Researcher: The target is citrate-binding protein from Hevea brasiliensis, and the binder is a 63-residue minibinder.

Target sequence: DPTDGFTEVPLTEDNFVIQKPYDKPLNDRYSYKNGIRRLWVYENDKPFKVGSPTRPRTEIRIKGHDYSSGVWQFEGQVHVPEGTSGVTVMQVFGAVNKATALQLRVYNGDLKSYKSNSVATDIYNKWLRVNVIHKVGKGEITVFINGQQKLVVNDDGPAEHYFKCGVYAAPDGSSNYMESRWKNIKLYKSDNK

Starting binder: NLEELEEEYNIVKMMLMIIEEMMEEAKRKGSSSKIKGILEYIYEYLMDILQDLEIYIDDELHK

Modelled complex:
Amino acid sequence: DPTDGFTEVPLTEDNFVIQKPYDKPLNDRYSYKNGIRRLWVYENDKPFKVGSPTRPRTEIRIKGHDYSSGVWQFEGQVHVPEGTSGVTVMQVFGAVNKATALQLRVYNGDLKSYKSNSVATDIYNKWLRVNVIHKVGKGEITVFINGQQKLVVNDDGPAEHYFKCGVYAAPDGSSNYMESRWKNIKLYKSDNK
Amino acid sequence: NLEELEEEYNIVKMMLMIIEEMMEEAKRKGSSSKIKGILEYIYEYLMDILQDLEIYIDDELHK
Repeated sequence: DPTDGFTEVPLTEDNFVIQKPYDKPLNDRYSYKNGIRRLWVYENDKPFKVGSPTRPRTEIRIKGHDYSSGVWQFEGQVHVPEGTSGVTVMQVFGAVNKATALQLRVYNGDLKSYKSNSVATDIYNKWLRVNVIHKVGKGEITVFINGQQKLVVNDDGPAEHYFKCGVYAAPDGSSNYMESRWKNIKLYKSDNK
Repeated sequence: NLEELEEEYNIVKMMLMIIEEMMEEAKRKGSSSKIKGILEYIYEYLMDILQDLEIYIDDELHK
């Protein structure tokens, strides 16, 4: 199991900061009911910051546990309804030559690392367990789906890193409506260095 | 179009390097919380743009 040798880092609601279209009240794009966080955007929504030329998102920024060393793990279960495409659903933020070290994106029911390496197929309308291990000292990120290792990539160098999940519209090819649902979001730190 | 995207990306990266230096200087000098807050806002604003450009570049590479 990908959590073997890890210790859970407790999270409270203060750690779940929502980045959303600037002109929308929170409940117009986010809900948390019965343990399930629903995050959605429309293609023509405003960006997160006023005046920004960026695409719309509704994302959880996990705050309070940014890291620049050690071995850290994100865990969560994600459900993407059919019809959602052209969207990032999970990220490791922070890199030397790029803003992000990993993005998991959904294109036509396939989950990919950016637009290249396939991680899972036929993902619509089911819950997937996602585990992402970042070994900062090795510059290495490993992705697990339903407990099975699917991808190992190099990060793009040392930075202050953090995890995000939700929906973030791609610049081209995004569906009109984009949604992801997340439950059992947890953060872990390795017992070893 | 890839060339234009990479040029924009590099310009944003250069702006981020400048902001990061300003943030470090503000910490060393003990600048006010207002100044530190403004610098953090600009940093986050530029990082969002950089992230967006990464996606555009990735899309161009996989056409």

What is the site like?

Modeller: Target strands supply aromatic F93 and Y168 and polar R57, Q91, Q103 and R105, while loops add basic K49, R55, K98 and K115. The binder engages mainly through helix 2, with helix 1 reaching target N97 and K98. However plausible, the structures and outcomes here are all computed predictions, not measurements.

Researcher: The first round changes binder D to E at position 58, in helix 2. How does it fare?

Modeller: It probably scores below the starting design, which remains the current lead. The longer glutamate keeps the salt bridge to target R105 and rests against Y114, but loses the hydrogen bond to the K115 backbone. Binder E54 also loses its bond to the target T100 side chain, so any cost may lie elsewhere.

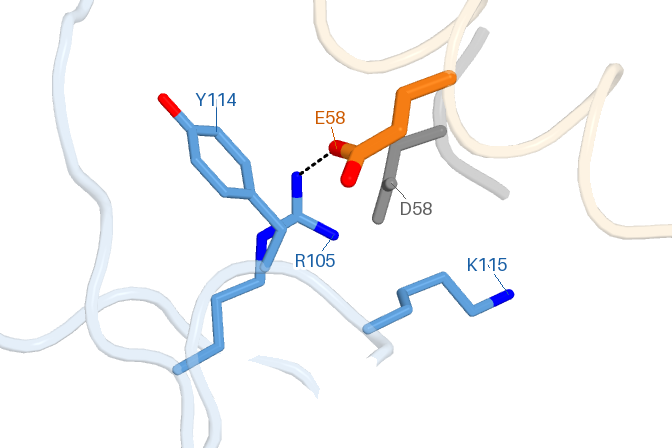
D to E at position 58, with the old side chain gray, the new one orange, and target R105, Y114 and K115 blue. Here and below, any dashes link polar atoms that lie close in one sampled model; the text goes by what most predictions agree on, which may be fewer bonds.

Researcher: What about K to R at position 13 with Q to N at position 51?

Modeller: That pair scores far above the start and becomes the current lead. In helix 1, arginine keeps lysine's contact with target N97 and adds a hydrogen bond to it. In helix 2, the shorter asparagine still bonds to target Q91 and lies against F93 and Y168, though it leaves T100. The binder's D52 backbone also gains a bond to target Y168. A closer polar fit seems likely, but neither change can take sole credit.

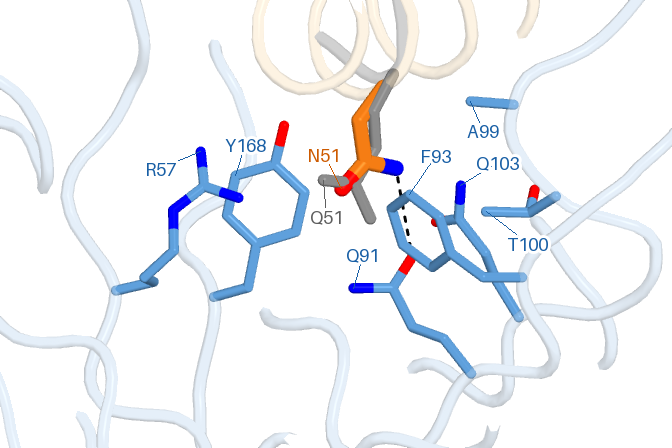
Q to N at position 51, among target residues including Q91, F93, T100 and Y168.

Researcher: And I to V at position 49 with D to Y at position 58?

Modeller: This scores below the current lead and is dropped. The smaller valine still touches target P53 and T54. Tyrosine trades aspartate's salt bridge and backbone bond for packing against target Y114 and K115 and a bond to S116. Binder I55 loses contact with target R105 and A170. Either change could be responsible.

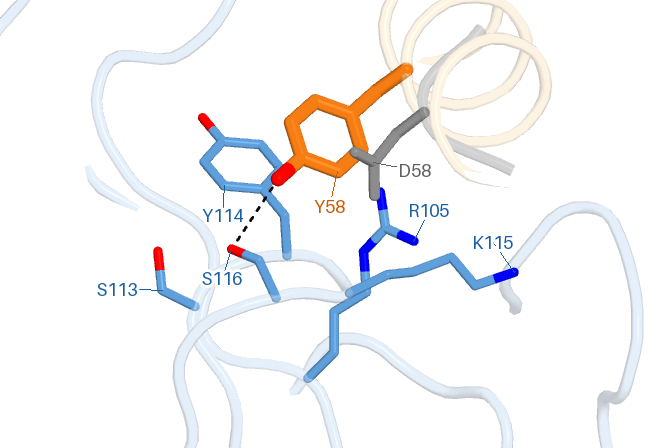
D to Y at position 58, near target R105, Y114, K115 and S116.

Researcher: What does D to F at position 52 do?

Modeller: It probably scores below the current lead, which stays. This helix 2 aspartate hydrogen-bonds to target Y168 and the R55 backbone. Phenylalanine touches target T54, R55 and P171 but makes none of those bonds, suggesting that bulk is a poor substitute for them.

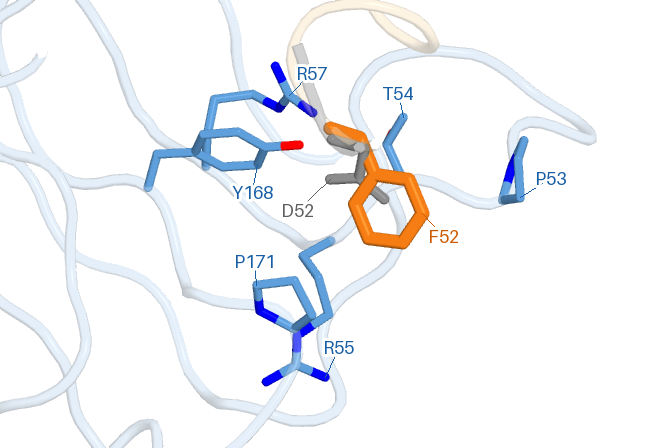
D to F at position 52, with target T54, R55, Y168 and P171.

Researcher: How about D to I at position 58?

Modeller: It scores about level with the current lead and is not kept. Isoleucine gives up the bonds to target R105 and K115 and leans on Y114. Apparently this salt bridge is dispensable, though new ones elsewhere, such as binder E54 with target K98, may compensate.

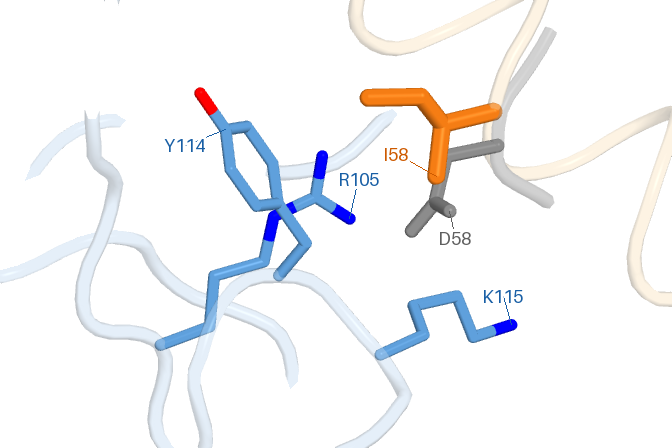
D to I at position 58, beside target R105, Y114 and K115.

Researcher: The next round pairs Y to R at position 9 with E to L at position 54. What happens?

Modeller: The pair scores below the current lead and is set aside. In helix 1, arginine retains tyrosine's contact with target N97 but loses K98. In helix 2, leucine cannot replace glutamate's hydrogen bonds to target T100, although its backbone bonds to A99. The binder also sits differently, perhaps because those polar contacts helped position it.

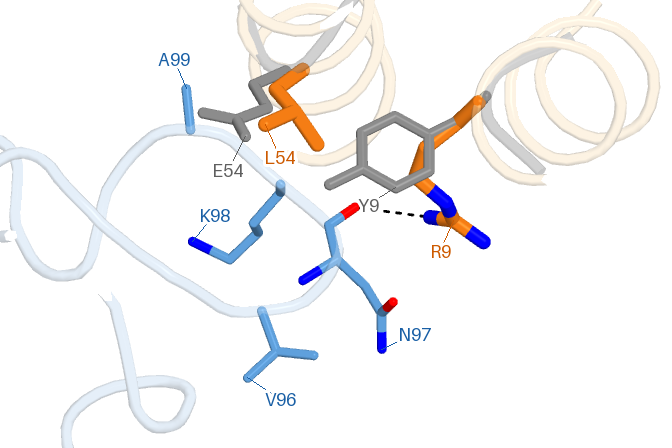
Y to R at position 9 and E to L at position 54, near target N97, K98 and A99, with the old binder overlaid on the new pose.

Researcher: And I to N at position 55?

Modeller: That scores above the current lead and replaces it. Isoleucine lay against target R105, Y168, A170 and P171. Asparagine keeps the P171 contact and hydrogen-bonds to target Q103 and R105. An amide can both donate and accept hydrogen bonds, which plausibly suits this polar patch better than a hydrocarbon. The gain comes despite binder D59 losing its salt bridge to target K115.

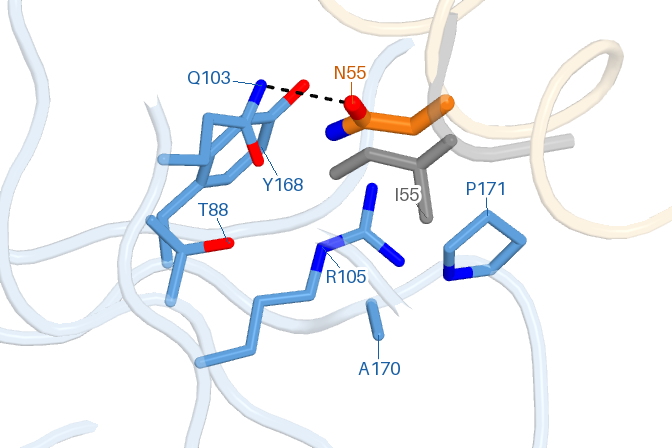
I to N at position 55, with target Q103, R105, Y168 and P171.

Researcher: What about Y to R at position 9 with D to N at position 58?

Modeller: The result is roughly level, so the current lead stands. Arginine has no lasting target contact where tyrosine held N97 and K98. Asparagine loses the bonds to target R105 and K115 and only grazes Y114. New hydrogen bonds, from binder R13 to the target N97 backbone and binder N51 to target Q103, may offset the losses.

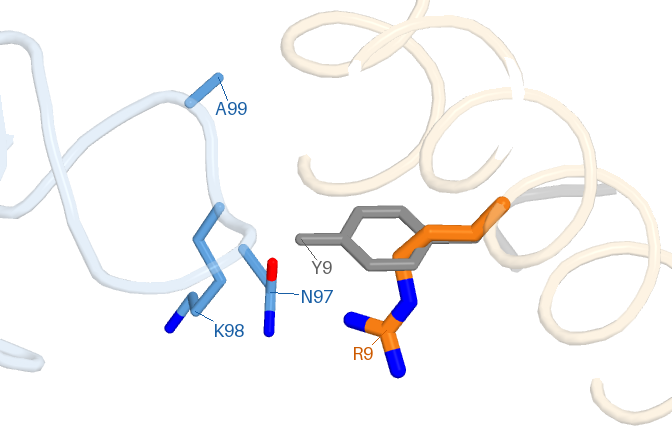
Y to R at position 9, with target N97, K98 and A99.

Researcher: How does H to N at position 62 compare?

Modeller: It scores about the same and is not adopted. Histidine, near the end of helix 2, rests against target K115 and S116, whereas asparagine just brushes S116. That packing seems to contribute little.

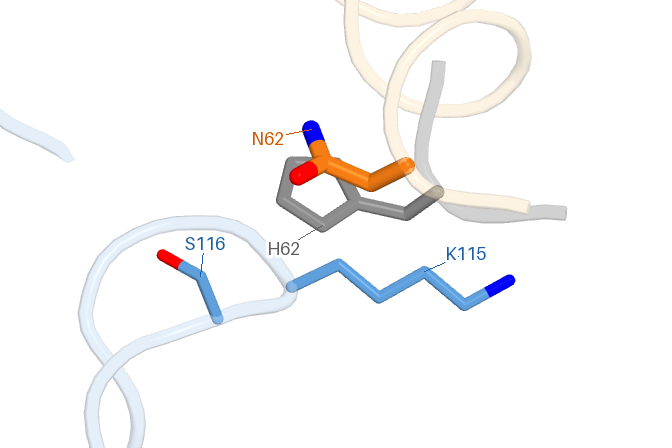
H to N at position 62, beside target K115 and S116.

Researcher: And D to V at position 52 with E to L at position 54?

Modeller: This scores far below the current lead and is discarded. The two acids made hydrogen bonds to target R55, Y168, A99 and T100. With both replaced by hydrocarbons, the binder cannot be placed reliably, so there are no new contacts to read. Losing both polar anchors is a likely cause.

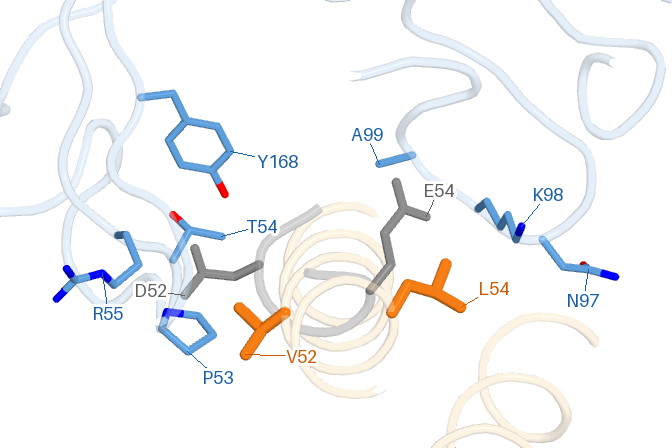
D to V at position 52 and E to L at position 54, with target R55, K98, A99 and Y168.

Researcher: What comes of M to Y at position 17 with D to Y at position 58?

Modeller: Together they score above the current lead, and both are carried forward. Position 17, in helix 1, has no steady target contact before or after. At 58, tyrosine exchanges aspartate's bonds for packing against target Y114 and K115. The ring may suit that surface, but it also appeared in a losing pair, before the binder had N55. The partner change or the surroundings could explain the difference.

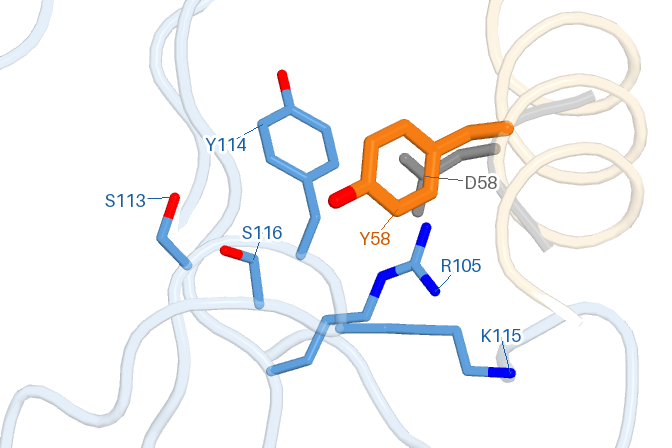
D to Y at position 58, with target R105, Y114, K115 and S116.

Researcher: How about Y to D at position 41 with D to F at position 59?

Modeller: That design scores below the current lead and goes no further. Position 41 swaps packing against target K49 for a salt bridge to it. Position 59 loses its salt bridge to target R105 and its contacts with K115 and P171, with phenylalanine touching only D172. Removing the binder's remaining charge partner for R105 may be the cost, though the changes are not separated.

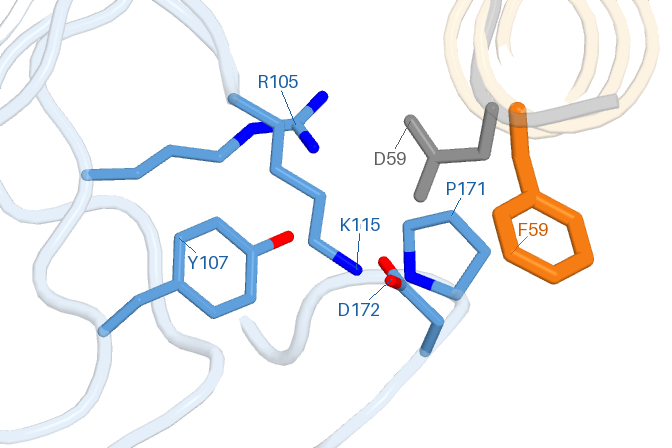
D to F at position 59, near target R105, K115, P171 and D172.

Researcher: And Y to F at position 45 with Y to E at position 56?

Modeller: They score about even with the current lead, which is retained. Phenylalanine still lies along target K49, G51 and S52, without the hydroxyl's bond to the G51 backbone. Glutamate keeps tyrosine's contacts with target R55 and P171 and adds a salt bridge to R55. The effects may be small or may cancel.

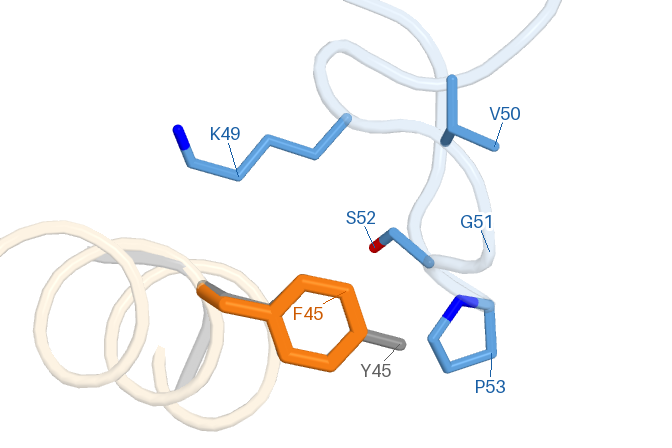
Y to F at position 45, beside target K49, G51 and S52.

Researcher: What does E to K at position 24 do?

Modeller: It scores essentially level and is not kept. Neither side chain at this helix 1 position makes steady contact with the target, which probably explains why reversing the charge matters little.

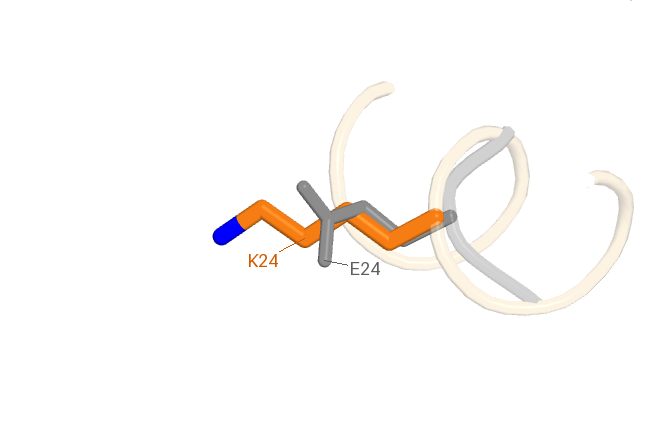
E to K at position 24, with no target residue near enough to draw.

Researcher: And D to H at position 48 with Y to P at position 56?

Modeller: The pair scores on a par with the current lead, which stays. Aspartate only skimmed the target, while histidine contacts its F48, R57 and F93 and bonds to K164. Proline keeps target P171 but loses R55. Proline often strains helices, so it could be cancelling a gain from histidine.

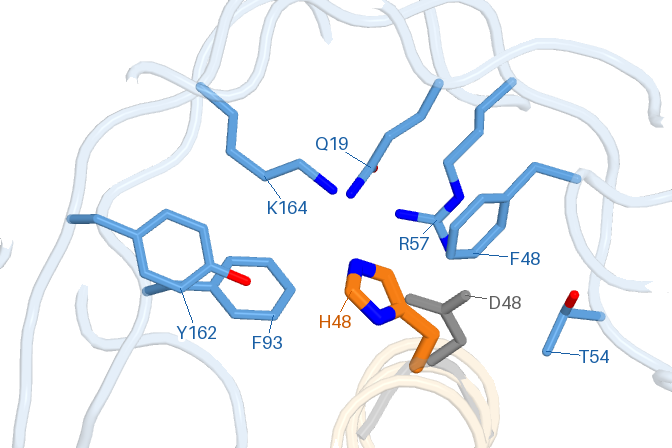
D to H at position 48, with target F48, R57, F93 and K164.

Researcher: Which design is best overall?

Modeller: The one carrying K to R at position 13, M to Y at 17, Q to N at 51, I to N at 55 and D to Y at 58. It scores far above the start, and its interface is predicted with confidence.

Final binder: NLEELEEEYNIVRMMLYIIEEMMEEAKRKGSSSKIKGILEYIYEYLMDILNDLENYIYDELHK

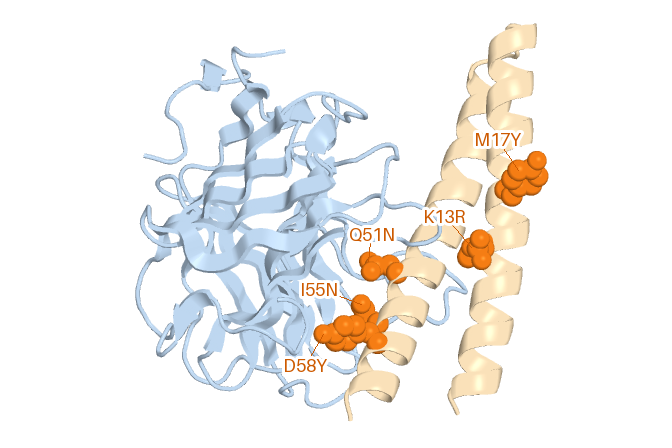
The final complex, with the target pale blue, the binder pale orange and the side chains that differ from the start as orange spheres.

Researcher: So what does this target want from a binder?

Modeller: The predictions favor a helix with well-placed polar side chains: D52 for target R55 and Y168, E54 for target A99 and T100, and N55 for target Q103 and R105, the only improvement traced to a single change. They favor R13 and N51 as a pair, the first bonding to target N97 and the second fitting against F93 and Y168. An acid at 59, facing target R105, looks worth keeping.

Around these, binder Y41, Y45, M47, I49 and L50 supply aromatic and hydrophobic packing. Position 58 need not be acidic, and tyrosine there is favored alongside Y17, while positions 24 and 62 appear tolerant. Above all, the predictions argue against hydrophobic replacements at binder positions 52 and 54, especially both together.